Single-residue edits to an antibody Fv designed against thioredoxin

The target was a thioredoxin from Bacillota, a small protein that reduces disulfide bonds through a pair of active-site cysteines. The site addressed by the antibody comprised residues flanking those cysteines, a nearby helix and the adjoining loops.

Target sequence: MSDKITYLTDENFESVLSGAKAAVVDFYADWCGPCMSMVSLYDQLAEEYDGKVVFCKVNTDEQKRLAIKNKVMSIPCFMFYKDGSMAERHDGTMSEVDFKKKLDAIL

Starting Fv: VH: QVQLQESGPELVKPGASVKISCKASGYDFEESFMSWVKQSNGKSLEWIGIIIFLDDDTNYNQKFKGKATLTVDQASSTAYMQLNSLTSEDSAVYYCVRIDYGSRGYDYWGQGTTLTVSS VL: DIVLTQSPSSIYASLGERVTLTCKASQDIFKMVNWFQQKPGKSPKTLIYRSSFSADGVPSRFSGGGSGQDYSLTISSLEFEDIGIYYCLQNLKYPQTFGGGTRLEIK

Backbone model:
Amino acid sequence: MSDKITYLTDENFESVLSGAKAAVVDFYADWCGPCMSMVSLYDQLAEEYDGKVVFCKVNTDEQKRLAIKNKVMSIPCFMFYKDGSMAERHDGTMSEVDFKKKLDAIL
Amino acid sequence: QVQLQESGPELVKPGASVKISCKASGYDFEESFMSWVKQSNGKSLEWIGIIIFLDDDTNYNQKFKGKATLTVDQASSTAYMQLNSLTSEDSAVYYCVRIDYGSRGYDYWGQGTTLTVSS
Amino acid sequence: DIVLTQSPSSIYASLGERVTLTCKASQDIFKMVNWFQQKPGKSPKTLIYRSSFSADGVPSRFSGGGSGQDYSLTISSLEFEDIGIYYCLQNLKYPQTFGGGTRLEIK
Repeated sequence: MSDKITYLTDENFESVLSGAKAAVVDFYADWCGPCMSMVSLYDQLAEEYDGKVVFCKVNTDEQKRLAIKNKVMSIPCFMFYKDGSMAERHDGTMSEVDFKKKLDAIL
Repeated sequence: QVQLQESGPELVKPGASVKISCKASGYDFEESFMSWVKQSNGKSLEWIGIIIFLDDDTNYNQKFKGKATLTVDQASSTAYMQLNSLTSEDSAVYYCVRIDYGSRGYDYWGQGTTLTVSS
Repeated sequence: DIVLTQSPSSIYASLGERVTLTCKASQDIFKMVNWFQQKPGKSPKTLIYRSSFSADGVPSRFSGGGSGQDYSLTISSLEFEDIGIYYCLQNLKYPQTFGGGTRLEIK
């Protein structure tokens, strides 16, 4: 588990995202196999993009209201933010190549 | 105990509109979705859409955009579906269904509202 | 849209038999599958969510399983009250979609 990951709740979601020039949010649950398959890649990318993109996670079981407000039904769900606004949303897993492409687009 | 009570059966003429209600009790609406489902010919099931009680946000099956309008009244714990420009193809049983977000499960179904569109 | 294909369309089985129904998805749905039972003249009732978890009050003879594109519902020992139509639903992606149903009858 990387110390470069910020865990979001109802209380800090807006302030963290509005305070970052670029951010990505991973909506997950511990029972979700595809979510768990992305953990190593997400941790790797959080280290690689440290200082460029703020990497965040939302546990949808602990933050149900936040997940519902963001219309997250399928998980994993990745939301890419640029200048405090959502630039892209991706439902499902993705390859390292595709993930990096989306991260570079919000720099 | 969770209960979803739908309005009674409707017999209407082509071209009319109808509004079906679904009164919910026994659970917290603010952390759930209400789904609507059409059952045709006693078998075929189609998802119409969902609505979130918190801020009336909806997501519709493209097939039902313009046909169905979903709303909620939080004060009365009632969800509504309005069906417009009715034809005989709209004759069906319509269900409201709660989606529990934690499980992602459809866990409680209304008893169904039979709609008959006849000239 | 994700297509769910249920097979067989009808099952004729004896009391006490083990019965297996299948639901094949047009793409990986990551265990985001619900199973419903509809008895004659009644509204549907949820049996299984997330592929393998039993809803409250569901008899232990009902079990679900599968992954990827291939999912199943098993009744370990058929009882007379199990007559009805069984449906699967995917709720991974919008629009959410149902299978065509499997009718279960007693010989």

All structures were predictions, and every change in binding was estimated by a computational model that assessed those interfaces, not measured. Antibody residues carry the prefix HC (heavy chain) or LC (light chain) and are numbered sequentially along each chain; residues without a prefix belong to the target.

In the starting model, HC Tyr101 of CDR-H3 lay against target Thr60, Lys64, Ala67, Ile68 and Val72. HC Ile52, HC Asp57 and HC Phe33 met Ile68, Lys71 and Met73, respectively, and HC Glu30 formed a salt bridge with Arg65. By the active site, HC Arg104, LC Met32 and LC Arg50 gathered around Trp31, while LC Phe30 touched Pro34. Each mutant was made from, and compared with, the best design up to that point, called the parent sequence.

The first mutant had leucine in place of HC Ile52, a CDR-H2 residue that rested on target Ile68. The edit was predicted to improve binding and entered the parent sequence. Leucine kept the Ile68 contact and also reached Lys71, while HC Asp57 gained a contact with Met73. Moving the branch point one carbon farther from the backbone probably let an equally hydrophobic side chain fit this surface better.

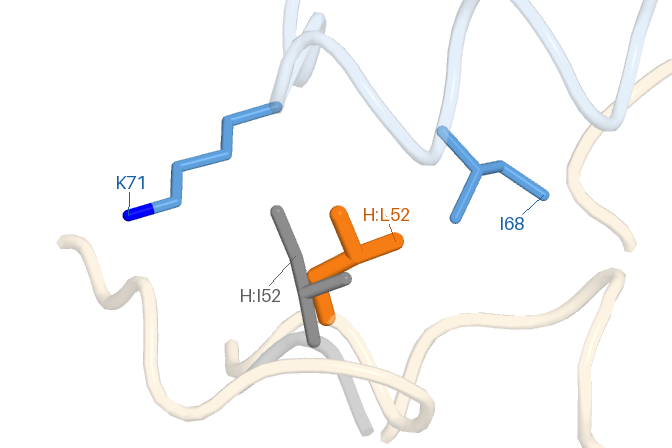
Leucine in place of HC Ile52 near Ile68 and Lys71, with the old binder laid onto the new pose, the old side chain in gray, the new one in orange and target residues in blue. Throughout, dashed lines are the polar contacts of just the one model drawn; the text counts only contacts that most of the models share.

Serine was put in place of HC Leu52, which touched target Ile68 and Lys71. Computed binding went down sharply, and leucine was retained. The model could not place this mutant reliably on the target. A small polar side chain would presumably leave Ile68 and the aliphatic stem of Lys71 uncovered.

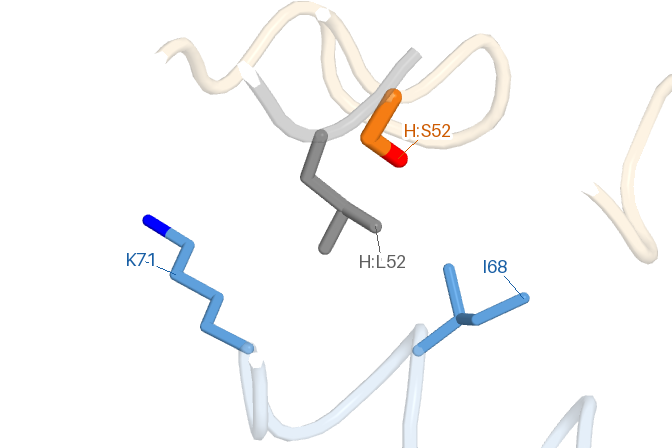
Serine in place of HC Leu52, with target Ile68 and Lys71.

In CDR-H3, alanine was tried in place of HC Tyr101, which in the parent sequence contacted Lys64, Ala67, Ile68 and Val72 and hydrogen-bonded to the Val72 backbone. The modelled interaction got much weaker, so the edit was dropped. Alanine reached only Ile68. A new salt bridge between HC Asp100 and Lys64 apparently could not make up for the lost ring surface and hydrogen bond.

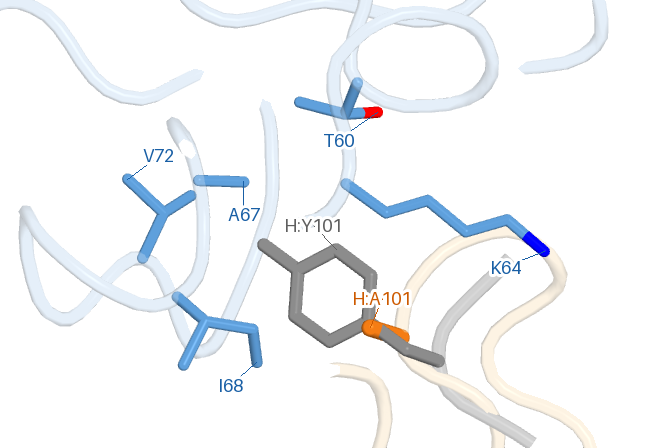
Alanine in place of HC Tyr101, with target Thr60, Lys64, Ala67, Ile68 and Val72.

A light-chain mutant carried lysine in place of LC Tyr94, a CDR-L3 residue hydrogen-bonded to the backbone of target Met73. This edit was computed to be unfavorable and was not kept. Lysine only grazed Met73, and HC Asp57 lost its own contact with that residue. The rigid tyrosine ring may have held a hydrogen-bonding group in position in a way that flexible lysine could not.

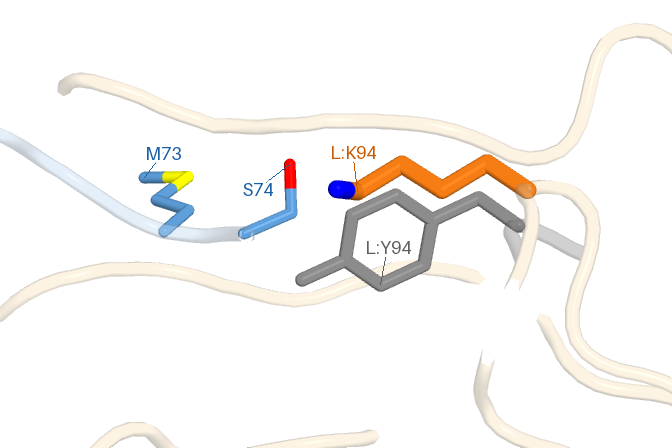
Lysine in place of LC Tyr94, with target Met73 and Ser74.

Tryptophan was introduced in place of HC Asp57, which lay against target Lys71 and Met73 from CDR-H2. By the model, the mutant was less likely to bind, and the parent sequence stood. Tryptophan found no stable contact with the target, and the contacts of HC Glu31 with Lys64 and of HC Asp55 with Lys71 disappeared. The indole was probably too bulky for the space and shifted the neighboring loops.

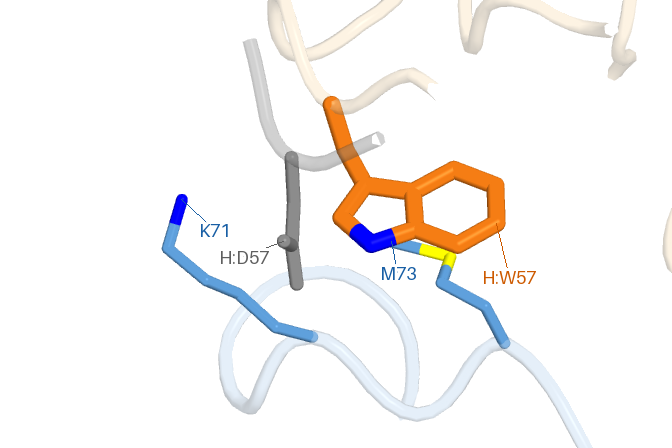
Tryptophan in place of HC Asp57, with target Lys71 and Met73.

Another mutant had lysine in place of HC Tyr101, the residue spanning Lys64, Ala67, Ile68 and Val72. The edit was predicted to impair binding severely and was discarded. No dependable arrangement of the complex emerged. Lysine is long but has no flat ring to lay against the helix, and its positive charge might also have been repelled by target Lys64.

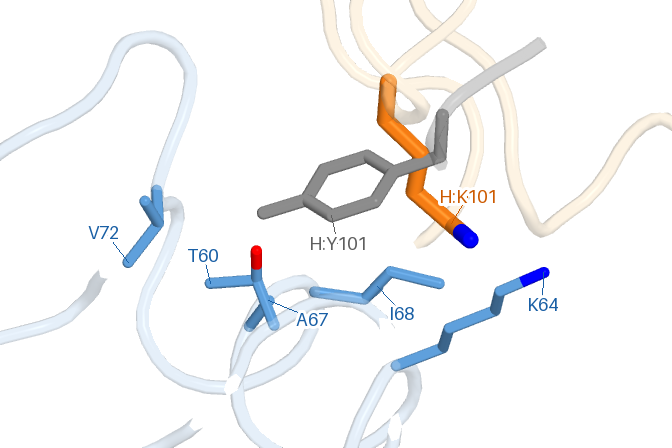
Lysine in place of HC Tyr101, with target Thr60, Lys64, Ala67, Ile68 and Val72.

Phenylalanine was put in place of HC Asn59, a CDR-H2 residue in only marginal contact with target Met73. Computed binding went down, and asparagine stayed. The ring did settle on Met73, and new contacts joined HC Glu30 to Arg65, HC Phe33 to Ile68 and HC Leu52 to Met73. However, HC Leu54 parted from Ile68, HC Asp55 from Lys71 and HC Asp57 from Met73. Making room for the ring seemed to cost the rest of CDR-H2 more than it returned.

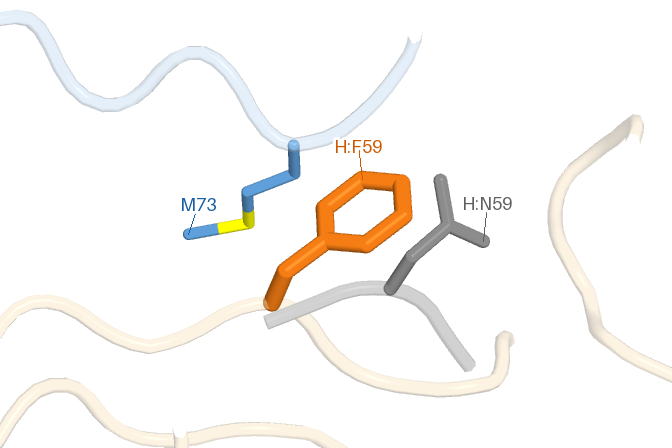
Phenylalanine in place of HC Asn59, with target Met73.

Tryptophan was tried in place of HC Gly102, whose backbone in CDR-H3 formed a hydrogen bond with target Trp31. The edit was computed to be highly unfavorable, and glycine remained. The mutant gave no trustworthy docked structure to inspect. There may have been no room for a large side chain, or the loop may have needed a backbone conformation that glycine adopts most easily.

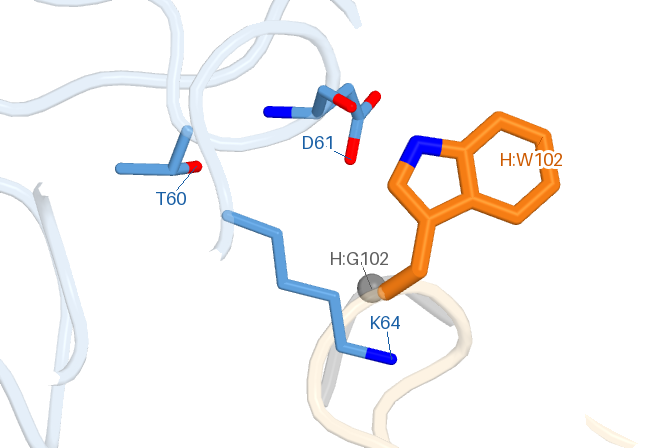
Tryptophan in place of HC Gly102, with target Thr60, Asp61 and Lys64.

Glutamine was then used in place of HC Tyr101, which lay along the target helix and bonded to the Val72 backbone. The model judged this mutant far less likely to bind, and it was set aside. Its position on the target could not be predicted with confidence. Glutamine is uncharged and can form hydrogen bonds, so this result, taken with those for alanine and lysine, suggested that the size and aromatic surface of tyrosine mattered.

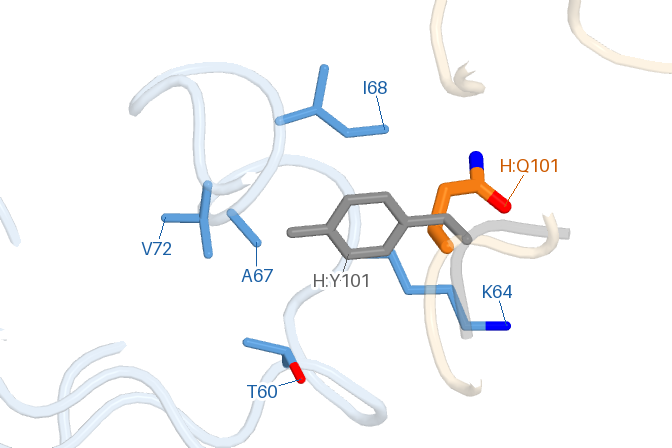
Glutamine in place of HC Tyr101, with target Thr60, Lys64, Ala67, Ile68 and Val72.

Proline was put in place of HC Leu52, the neighbor of target Ile68 and Lys71. The modelled interaction became far weaker, leaving the parent sequence unchanged. Proline scarcely reached Ile68, HC Asp57 lost Met73, and LC Leu92 lost Pro34. Contacts gained by HC Phe33 with Ile68, HC Ile50 with Met73 and HC Tyr101 with Thr60 did not compensate. Like serine, proline probably lacked the necessary reach, and it may also have distorted the loop.

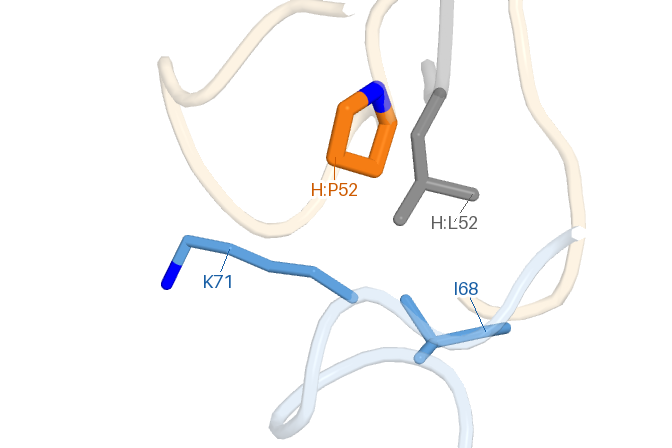
Proline in place of HC Leu52, with target Ile68 and Lys71.

Valine was introduced in place of HC Asp57, which touched target Lys71 and Met73. Computed binding went up markedly, and this mutant became the parent sequence. Valine met the same two residues, and HC Leu52 now reached Met73 as well. The contacts changed little, so the gain more likely came from their chemistry: a compact nonpolar group can lie against methionine and the lysine stem without the cost of stripping water from a carboxylate, and without the bulk of tryptophan.

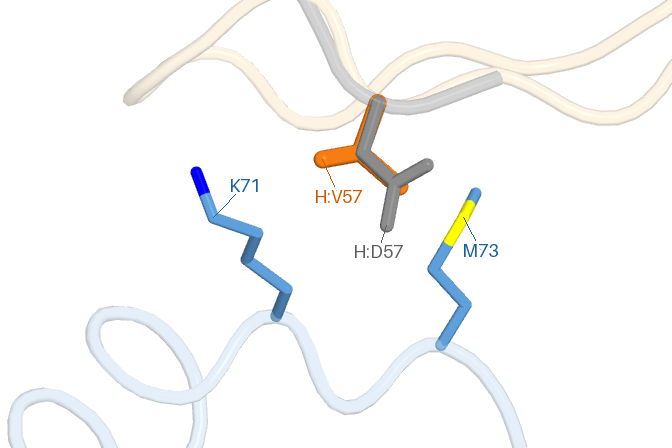
Valine in place of HC Asp57, with target Lys71 and Met73.

The next mutant carried glutamate in place of HC Leu54, a CDR-H2 residue resting on target Ile68. Predicted binding was essentially unchanged, and leucine was kept. Glutamate gave up Ile68 and only brushed Lys71, while HC Glu31 lost its contact with Lys64. Those contacts may have contributed little, or a negative charge near this lysine-rich surface may have offset their loss.

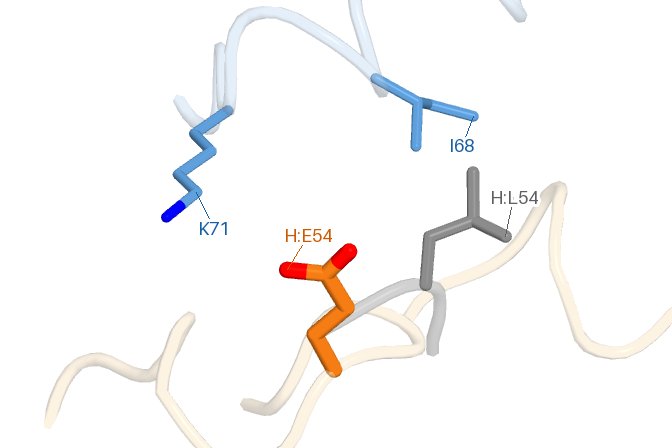
Glutamate in place of HC Leu54, with target Ile68 and Lys71.

Methionine was tried in place of HC Asp55, which in the current parent sequence formed a salt bridge from CDR-H2 to target Lys71. The modelled interaction got stronger, and the edit was carried forward. Methionine stretched across Ile68, Lys69 and Lys71. An exposed salt bridge often yields little because water competes for both charges, so broader nonpolar contact was plausibly worth more.

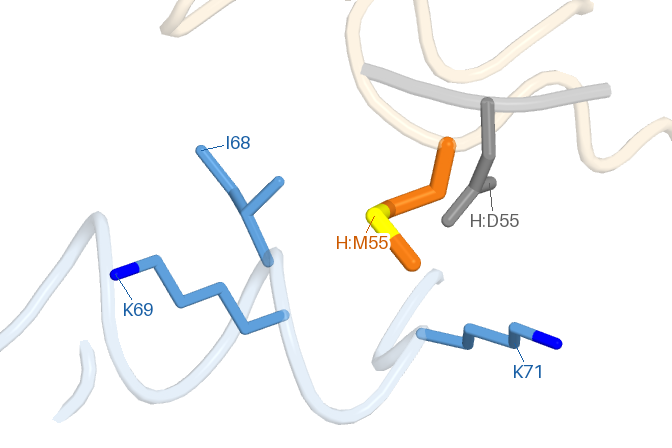
Methionine in place of HC Asp55, with target Ile68, Lys69 and Lys71.

In CDR-H1, aspartate was put in place of HC Glu30, the salt-bridge partner of target Arg65. The edit was computed to be about neutral and was not adopted. Aspartate preserved the salt bridge and also lay against the arginine. The flexible Arg65 side chain could presumably pair with an acid of either length.

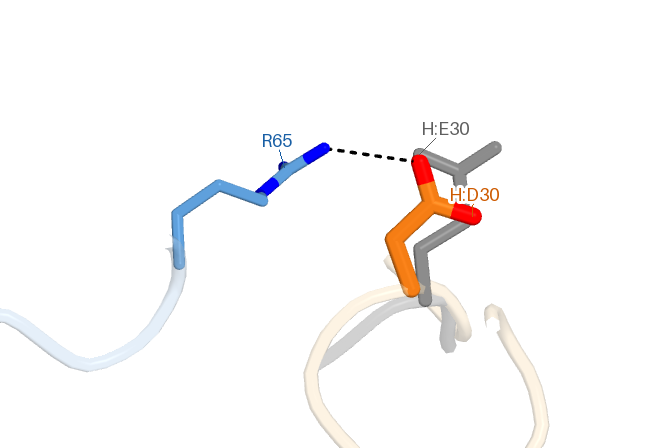
Aspartate in place of HC Glu30, with target Arg65.

Proline was tried in place of HC Val57, which sat against target Lys71 and Met73. The edit was predicted to impair binding, so valine was retained. Proline touched the same two residues, and the contacts therefore did not explain the decline. Its constrained backbone or missing amide hydrogen may have suited the loop less well.

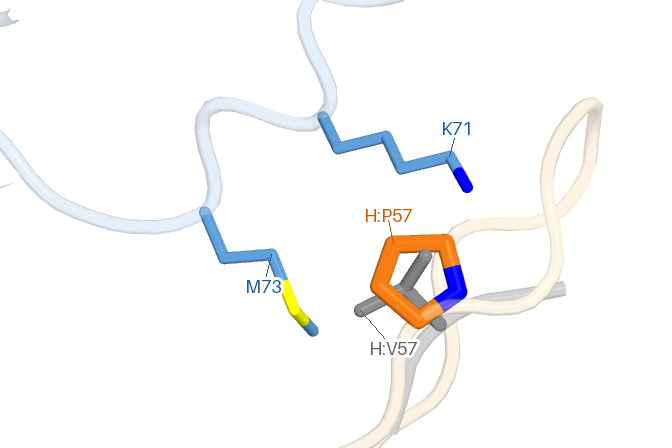
Proline in place of HC Val57, with target Lys71 and Met73.

The best design overall combined three CDR-H2 edits: leucine in place of HC Ile52, methionine in place of HC Asp55 and valine in place of HC Asp57. By the model, it was far more likely to bind than the starting Fv, and its interface was predicted with confidence.

Final Fv: VH: QVQLQESGPELVKPGASVKISCKASGYDFEESFMSWVKQSNGKSLEWIGIILFLMDVTNYNQKFKGKATLTVDQASSTAYMQLNSLTSEDSAVYYCVRIDYGSRGYDYWGQGTTLTVSS VL: DIVLTQSPSSIYASLGERVTLTCKASQDIFKMVNWFQQKPGKSPKTLIYRSSFSADGVPSRFSGGGSGQDYSLTISSLEFEDIGIYYCLQNLKYPQTFGGGTRLEIK

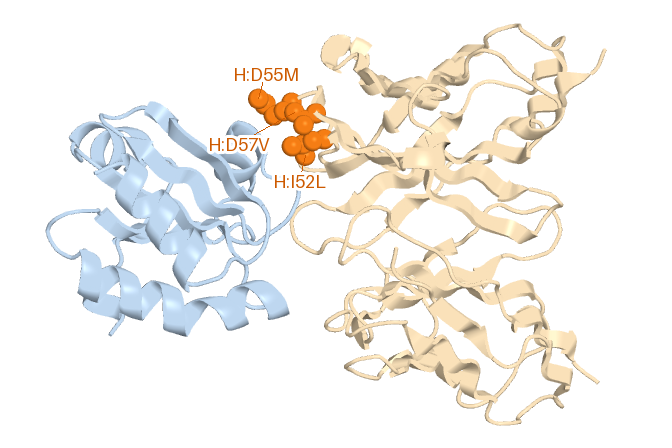
The whole final complex, with the target in pale blue, the binder in pale orange and the side chains that differ from the start as orange spheres.

Taken together, the predictions favored a binder that covered target Ile68, Lys71 and Met73 with well-fitted nonpolar side chains: leucine at HC position 52, a long flexible methionine at HC 55 and a compact valine at HC 57. Despite the lysines on this surface, the last two were preferred to aspartate. An acid of either length suited HC 30 opposite Arg65, and HC 54 accepted leucine or glutamate. The predictions also favored keeping HC Tyr101 along the helix and bonded to the Val72 backbone, HC Gly102 bonded to Trp31, and LC Tyr94 bonded to the Met73 backbone. HC Arg104, LC Met32 and LC Arg50 on Trp31, and LC Phe30 and LC Leu92 on Pro34, made up the active-site side of the modelled interface but were not varied. The edits to avoid, by the model, were small or nonaromatic replacements at HC 101, lysine at LC 94, serine at HC 52, proline at HC 52 or 57, and bulky aromatic residues at HC 57, 59 or 102.